Q: The target is the Rhizomicrobium UPF0311 protein FHS83_000717: MTTPITSRRAVFAAMTGAAAMASIPARAEDGAPGLVFALAATVKIGPSQMPGPTPFGTRNRIPILGGTFEGPNIKGTVLPGGADWQLIRPDGAVTLDADYMIQADDGALIHVHNRAILTGTPGKSDFYLRCTPVFEAPIGKHDWLNKAVFAGAVDVLGPEGVRVRVYKIA

The starting nanobody, numbered sequentially like the target, is: EVQLVESGGGQVETGGSLRLSCQASGSTQSRPIMAWFRQRPGKEREFVATISGKDSTATYGSSVKGRFTISRDNAKSTVYLQMNSLKPEDTAVYYCYANQRFRISWGQGTQVTVSS

Computed backbone of the complex, before any changes:
Amino acid sequence: MTTPITSRRAVFAAMTGAAAMASIPARAEDGAPGLVFALAATVKIGPSQMPGPTPFGTRNRIPILGGTFEGPNIKGTVLPGGADWQLIRPDGAVTLDADYMIQADDGALIHVHNRAILTGTPGKSDFYLRCTPVFEAPIGKHDWLNKAVFAGAVDVLGPEGVRVRVYKIA
Amino acid sequence: EVQLVESGGGQVETGGSLRLSCQASGSTQSRPIMAWFRQRPGKEREFVATISGKDSTATYGSSVKGRFTISRDNAKSTVYLQMNSLKPEDTAVYYCYANQRFRISWGQGTQVTVSS
Repeated sequence: MTTPITSRRAVFAAMTGAAAMASIPARAEDGAPGLVFALAATVKIGPSQMPGPTPFGTRNRIPILGGTFEGPNIKGTVLPGGADWQLIRPDGAVTLDADYMIQADDGALIHVHNRAILTGTPGKSDFYLRCTPVFEAPIGKHDWLNKAVFAGAVDVLGPEGVRVRVYKIA
Repeated sequence: EVQLVESGGGQVETGGSLRLSCQASGSTQSRPIMAWFRQRPGKEREFVATISGKDSTATYGSSVKGRFTISRDNAKSTVYLQMNSLKPEDTAVYYCYANQRFRISWGQGTQVTVSS
């Protein structure tokens, strides 16, 4: 739009008393991108495999055993064989580093590399578990996964599973 | 969710010893990774020691290695921090920490004060 504000000094002056510039503050918030739901995965996990303390921190590998995923434009299964390579950092935060494959219902194989940060105390306002999944999809129907940045959240479903909710940054 | 309660803090002279305990409670199918952190006056919380859930392998922060020992009693769901040769710079609130996969738990903390 043309800004009616700037080029018309007389109009601008006439509008100033009427709260006419009322709240261009709404435009000041336009800097934050929106989020558009892309998919959610229910991921089955296995028992921790803990090498324990290493020079990088305390390592905890969590096997990925399978699952399903679904979104408005894609659905399918989570393939077994990957894992979440968690690291307890020296400051107590945990990095999550999941690397696995999913398969769309048309047979396409898609690589998922999902990094996350877990910090804060469960049940407190400082609790934080958010992720940045990256996809590598074959060229074709699912190529939109290669052309966007995604953010998400990880929800604990119980001892055997988590849900990963994934949103495109619009 | 694992709930953690620390005990054993107090005041001790330089060169003295204290033993901290952390009782873990709550339902768990596997032993969590356990650790101690501390927050010295005016400083950020820092790592002290960790003990793995499987074979009790321990790692220590450089400032406490050789003086502190982490151990656990799985039957009692308790983790200990034996602190020897204490120095005034060890004065801090000591926090128990548990990681059970996707859940972090912190204890309320116990004060250790080392007087000169």

A: All structures and outcomes here are computed predictions, not laboratory measurements.

Q: What do T59I and I104L do to the nanobody?

A: Thr59 in CDR2 rests on target Pro53, and Ile104 in CDR3 on target Val94 and Leu118. The candidate ranks worse, with no reliable placement on the target. Side-chain shape may matter, but either edit could be responsible.

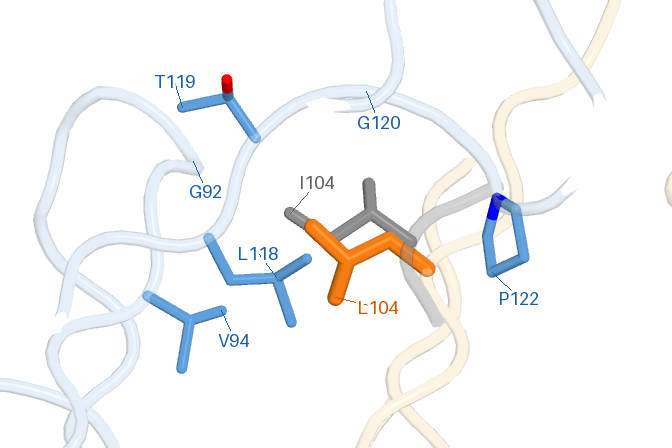
I104L is shown with the old side chain gray, the new one orange, and target residues, including Val94 and Leu118, blue. Each close-up shows one of several predicted models, with close polar atoms joined by dashes; the text follows the consensus of the predictions, so the two can differ.

Q: And I104S alone, at that same contact?

A: Predicted binding is weaker, and the binding mode is uncertain. Serine is probably too small and polar to cover target Val94 and Leu118. The starting design remains the baseline.

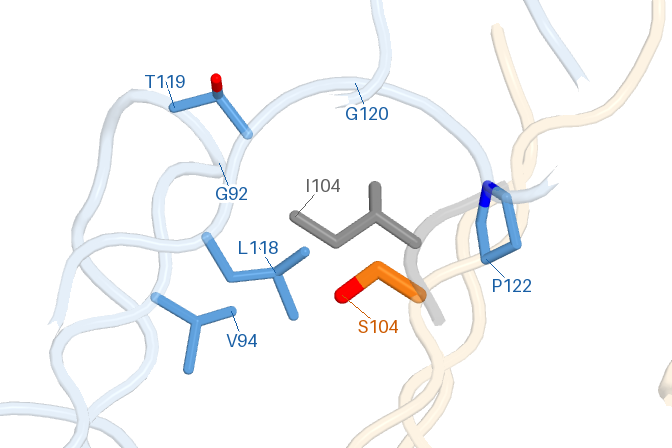
I104S appears beside target Val94 and Leu118.

Q: What about S52L with F102Y?

A: Ser52 in CDR2 grazes target Gly52 and Pro53, while Phe102 in CDR3 sits among target Ile45, Ile62, Leu96, Val156 and Val162. This candidate ranks better and becomes the baseline. Tyr102 keeps most of that packing and adds a hydrogen bond to target Asp84, whereas Leu52 makes only light contact. A hydroxyl meeting an acid in an otherwise greasy pocket plausibly helps, though neither edit is isolated.

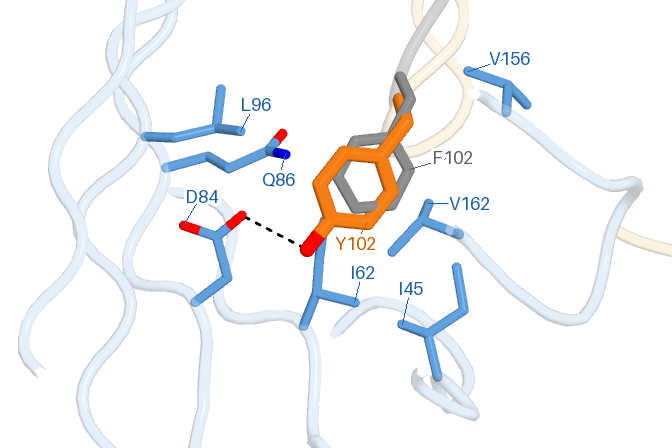
F102Y is shown among target Ile45, Ile62, Asp84 and Leu96.

Q: How do Q29T and Y102K fare?

A: Gln29 in CDR1 brushes target Glu160, and Tyr102 fills the pocket. The result is a far poorer predicted binder with no dependable pose. Lysine could in principle pair with target Asp84, but probably cannot replace the ring's packing.

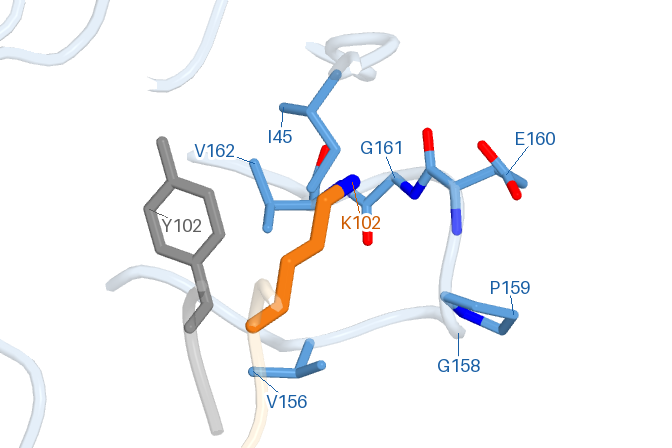
Y102K is overlaid on the earlier pose, near target Ile45, Glu160 and Val162.

Q: Suppose the edits are Y97R and N99L?

A: Both original CDR3 residues lean on target Ile88, and Tyr97 also packs against target Gly92 and hydrogen-bonds to its backbone. The pair is predicted to be harmful. Arg97 keeps the hydrogen bond but loses the packing, which may outweigh Leu99 reaching target Val94 and Leu52 settling against target Thr58.

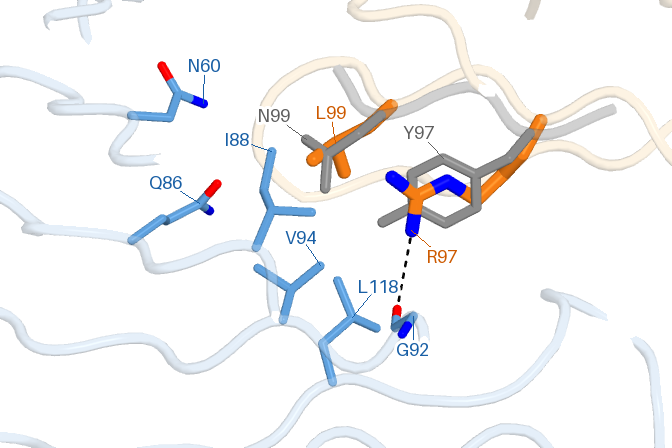
N99L and Y97R appear with target Ile88, Gly92 and Val94.

Q: What happens with I33D and Y102Q?

A: Ile33 in CDR1 covers target Met50, Asn60 and Ile88, and Tyr102 bonds to target Asp84 in the pocket. Predicted binding is much weaker, and no clear complex emerges. Polar side chains at two largely hydrophobic contacts are a likely cause.

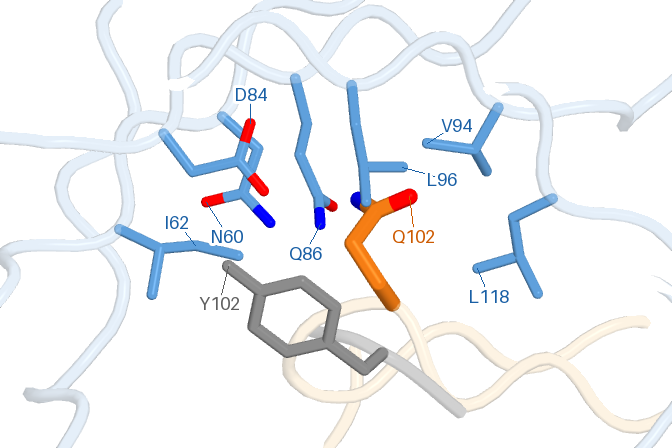
Y102Q is laid onto the earlier pose, beside target Asp84, Gln86 and Leu96.

Q: And Y97K with Y102R?

A: These replace the rings on target Ile88 and in the pocket. The candidate ranks far worse and cannot be placed reliably. Flexible, charged chains probably suit these nonpolar surfaces poorly.

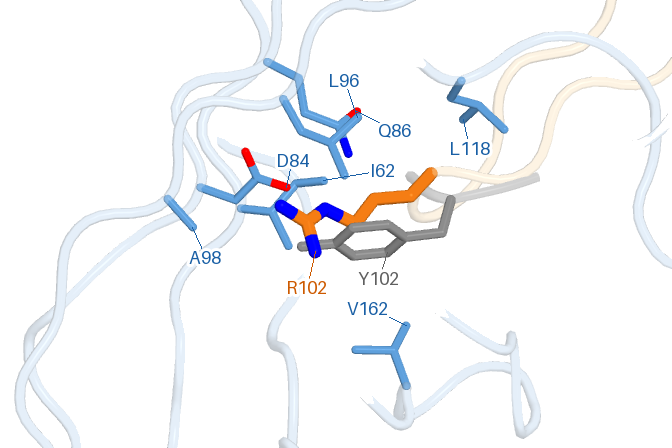
Y102R is superimposed on the earlier pose, near target Ile62, Asp84 and Leu96.

Q: How about Y97I and R103V?

A: Tyr97 lies against target Ile88 and Gly92, and Arg103 in CDR3 against target Pro122 and Val156. The combination is predicted to be very damaging, leaving the pose unresolved. Shorter, branched side chains may fail to reach those surfaces.

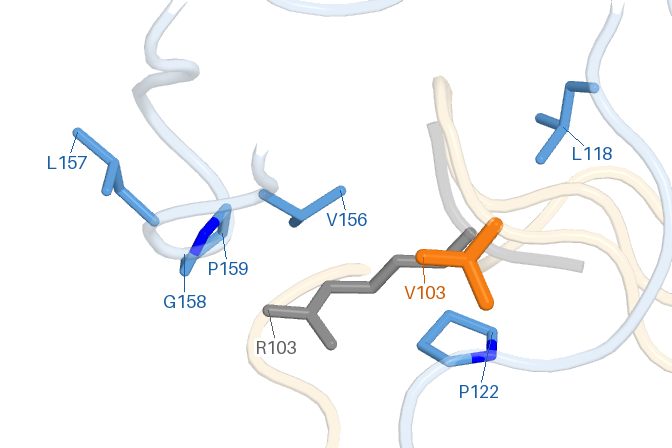
R103V is drawn with target Pro122 and Val156.

Q: What comes of I33L with Y97E?

A: Ile33 and Tyr97 both touch target Ile88. Predicted binding is far weaker, without a trustworthy pose. A charge beside that hydrophobic residue may be costly, though leucine's different branching could contribute.

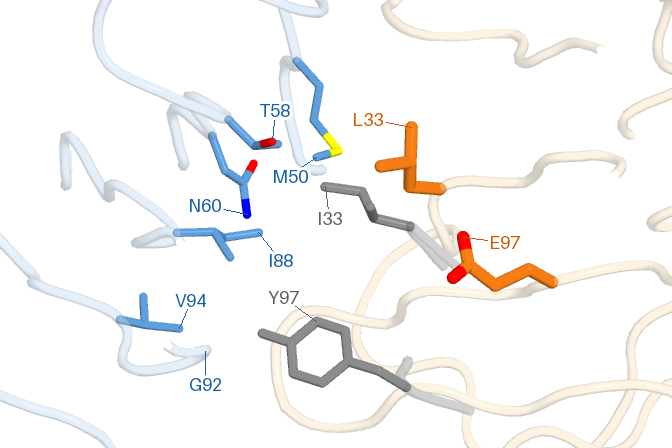
I33L and Y97E are shown near target Met50, Ile88 and Gly92.

Q: What about Y97F, N99F and R101P together?

A: Tyr97 and Asn99 share target Ile88. Arg101 in CDR3 lies on target Ile45 and Ile62 and hydrogen-bonds to the target backbone at Gly46 and Pro159. This is a better predicted binder, so all three edits join S52L and F102Y in the baseline. Phe97 keeps the ring's packing, Phe99 spreads across target Asn60, Gln86, Ile88 and Val94, and Pro101 retains target Ile62. Broader packing and a stiffer loop may repay the lost hydrogen bonds, but the credit cannot be divided.

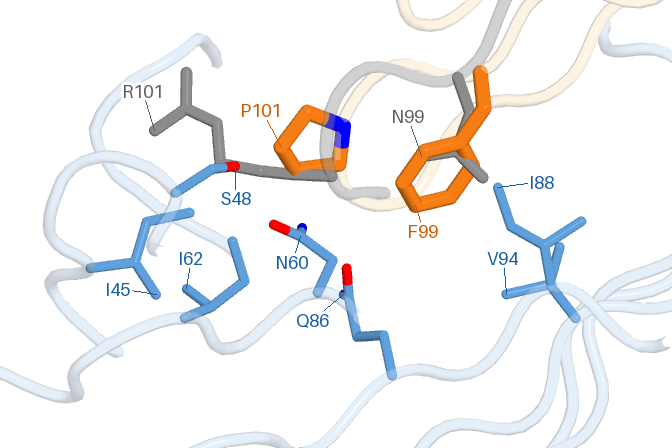
R101P and N99F appear with target Asn60, Ile62, Ile88 and Val94.

Q: How do Y102F and I104G compare with that?

A: Tyr102 still bonds to target Asp84, and Ile104 now meets target Leu118, Thr119 and Gly120. The candidate ranks far worse, with no settled pose. Phenylalanine removes the hydroxyl and glycine a whole side chain. The starting design accommodates Phe102, which casts suspicion on glycine without proving the case.

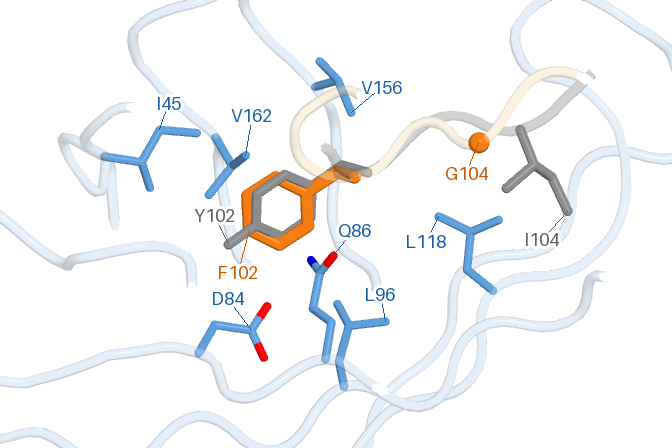
Y102F and I104G are drawn with target Asp84, Leu96 and Leu118.

Q: And F99Y with I104Y?

A: Phe99 covers the patch around target Ile88, and Ile104 adjoins target Leu118. These edits are predicted to be severely harmful, and the placement is uncertain. Burying a hydroxyl at 99 or crowding in a ring at 104 could be responsible.

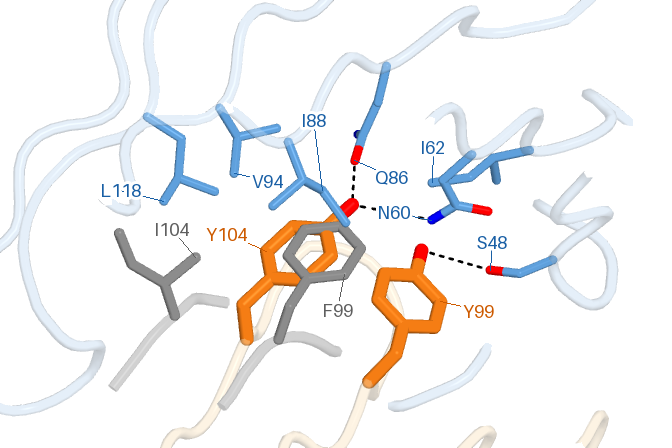
I104Y and F99Y appear near target Ile88, Val94 and Leu118.

Q: What do Y102A and R103Y do?

A: Tyr102 occupies the pocket, with Arg103 alongside on target Val156. They give a much poorer predicted binder, lacking a reliable pose. Alanine presumably leaves the pocket empty.

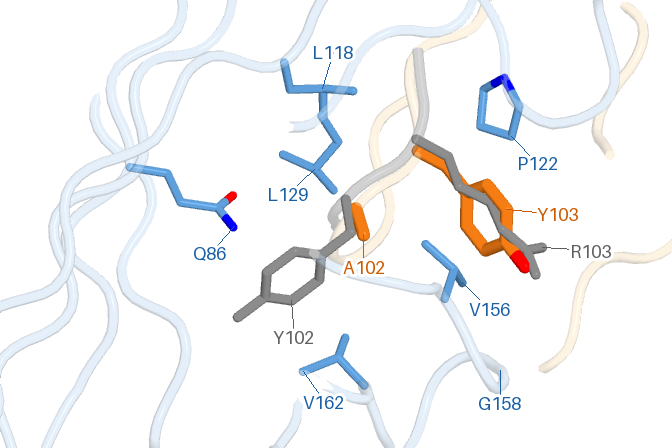
Y102A and R103Y are shown with target Pro122, Val156 and Val162.

Q: What if R103Y comes with I33T instead?

A: Arg103 touches target Val156, and Ile33 target Met50 and Ile88. The candidate ranks worse. Thr33 keeps only Met50, although Tyr103 adds target Pro122, Phe99 reaches target Met50, and framework Trp106 reaches target Gly120. Threonine's polarity may be unwelcome, but the contacts do not clearly explain the loss.

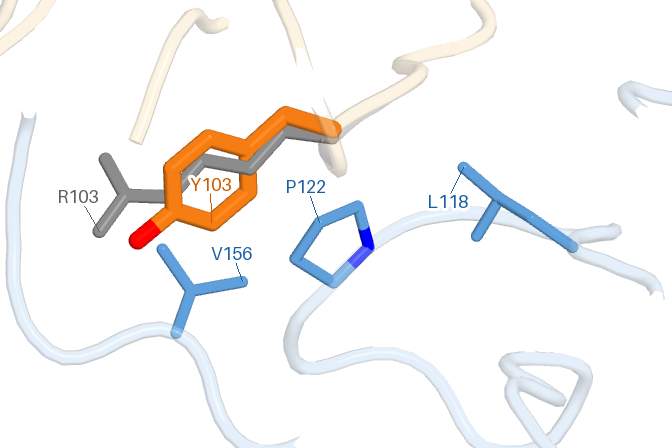
R103Y appears beside target Leu118, Pro122 and Val156.

Q: How about I104K and S105A?

A: Ile104 lies along target Leu118 to Gly120, while its neighbor Ser105 skims target Thr121. Predicted binding is much weaker, with no convincing complex. Charge at the hydrophobic contact seems the likelier cause.

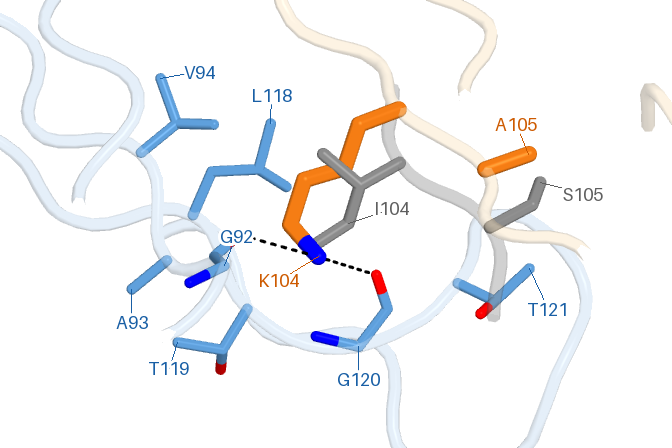
I104K and S105A are drawn with target Leu118, Gly120 and Thr121.

Q: What does I33V do alone?

A: Ile33 contacts target Met50 and Ile88. Shortening it is predicted to be advantageous, and Val33 enters the baseline. It keeps Met50 and loses Ile88, while binder Trp106 gains target Gly120. A smaller residue may let the nanobody settle differently. The threonine candidate shows these shifts too, so its hydroxyl or the accompanying R103Y may explain the difference.

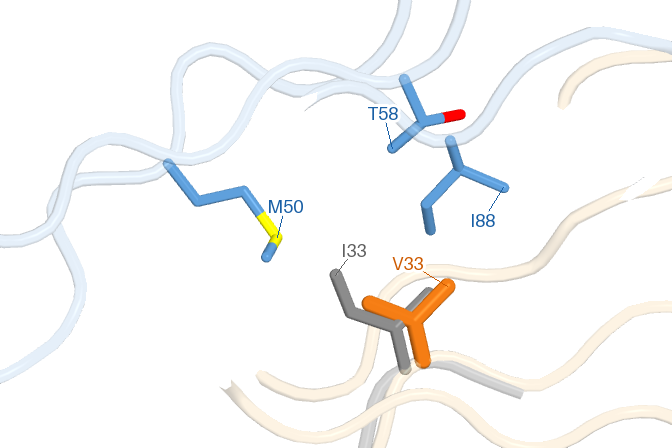
I33V is shown with target Met50, Thr58 and Ile88.

Q: And T50Q, F97W and Y102D?

A: Thr50 in CDR2 hardly reaches target Thr58, Phe97 rests on target Ile88 and Gly92, and Tyr102 bonds to target Asp84. The set is predicted to be highly damaging, and no firm pose results. Asp102 would sacrifice the ring and could repel target Asp84, though the two bulkier replacements may also hurt.

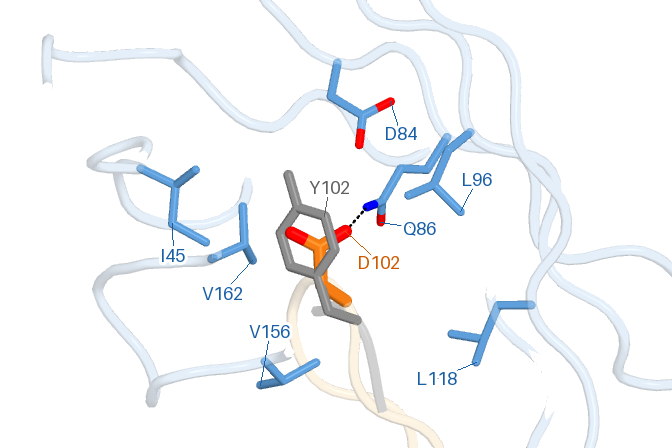
Y102D appears among target Ile45, Asp84 and Leu96.

Q: What about R31I and P32L?

A: Neither original CDR1 residue touches the target consistently. Predicted binding is stronger, and both edits are kept. Leu32 now packs against target Ser48 and Met50, while Ile31 still has no steady partner. The added packing is a plausible reason, although an indirect effect of Ile31 remains possible.

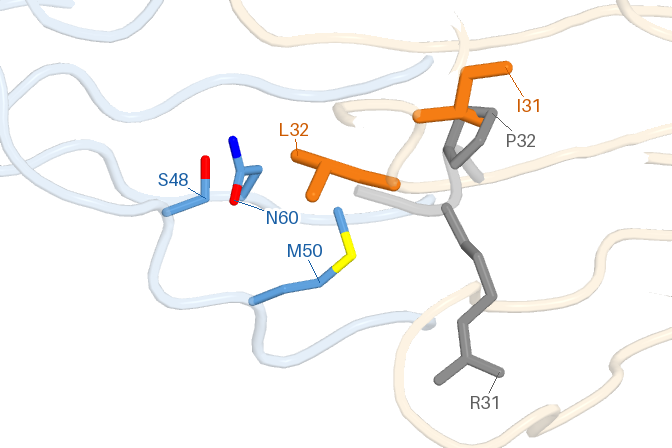
P32L and R31I are drawn with target Ser48, Met50 and Asn60.

Q: Which design is best overall?

A: The one carrying R31I, P32L, I33V, S52L, Y97F, N99F, R101P and F102Y ranks far better than the start and has a confidently predicted interface. Its sequence is: EVQLVESGGGQVETGGSLRLSCQASGSTQSILVMAWFRQRPGKEREFVATILGKDSTATYGSSVKGRFTISRDNAKSTVYLQMNSLKPEDTAVYYCFAFQPYRISWGQGTQVTVSS

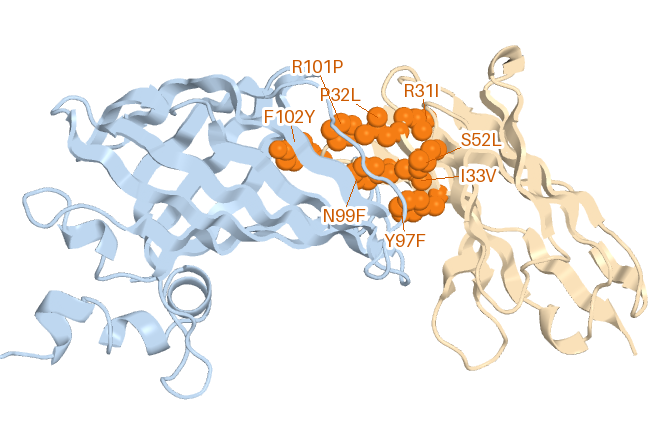
The whole final complex shows the target pale blue, the binder pale orange, and side chains that differ from the start as orange spheres.

Q: What does this target want from a binder?

A: The predictions favor a largely hydrophobic interface led by CDR3. Binder Tyr102 fills the pocket lined by target Ile45, Ile62, Leu96 and Val162 and hydrogen-bonds to target Asp84. Phenylalanines at binder 97 and 99 cover target Ile88, Pro101 meets target Ile62, Arg103 lies on target Pro122 and Val156, and Ile104 covers target Leu118.

In CDR1, they favor nonpolar Leu32 and compact Val33 against target Met50. Framework Phe37 and Phe47 hold the target's Pro90 to Gly92 stretch in both the starting and final designs, though neither is varied.

They disfavor candidates that remove the ring at binder 102, put charge at 97, make 33 polar, or replace Ile104. Most of those edits come in combinations, so individual blame is tentative, but the pattern suggests that these sites need a fitting shape as well as hydrophobicity.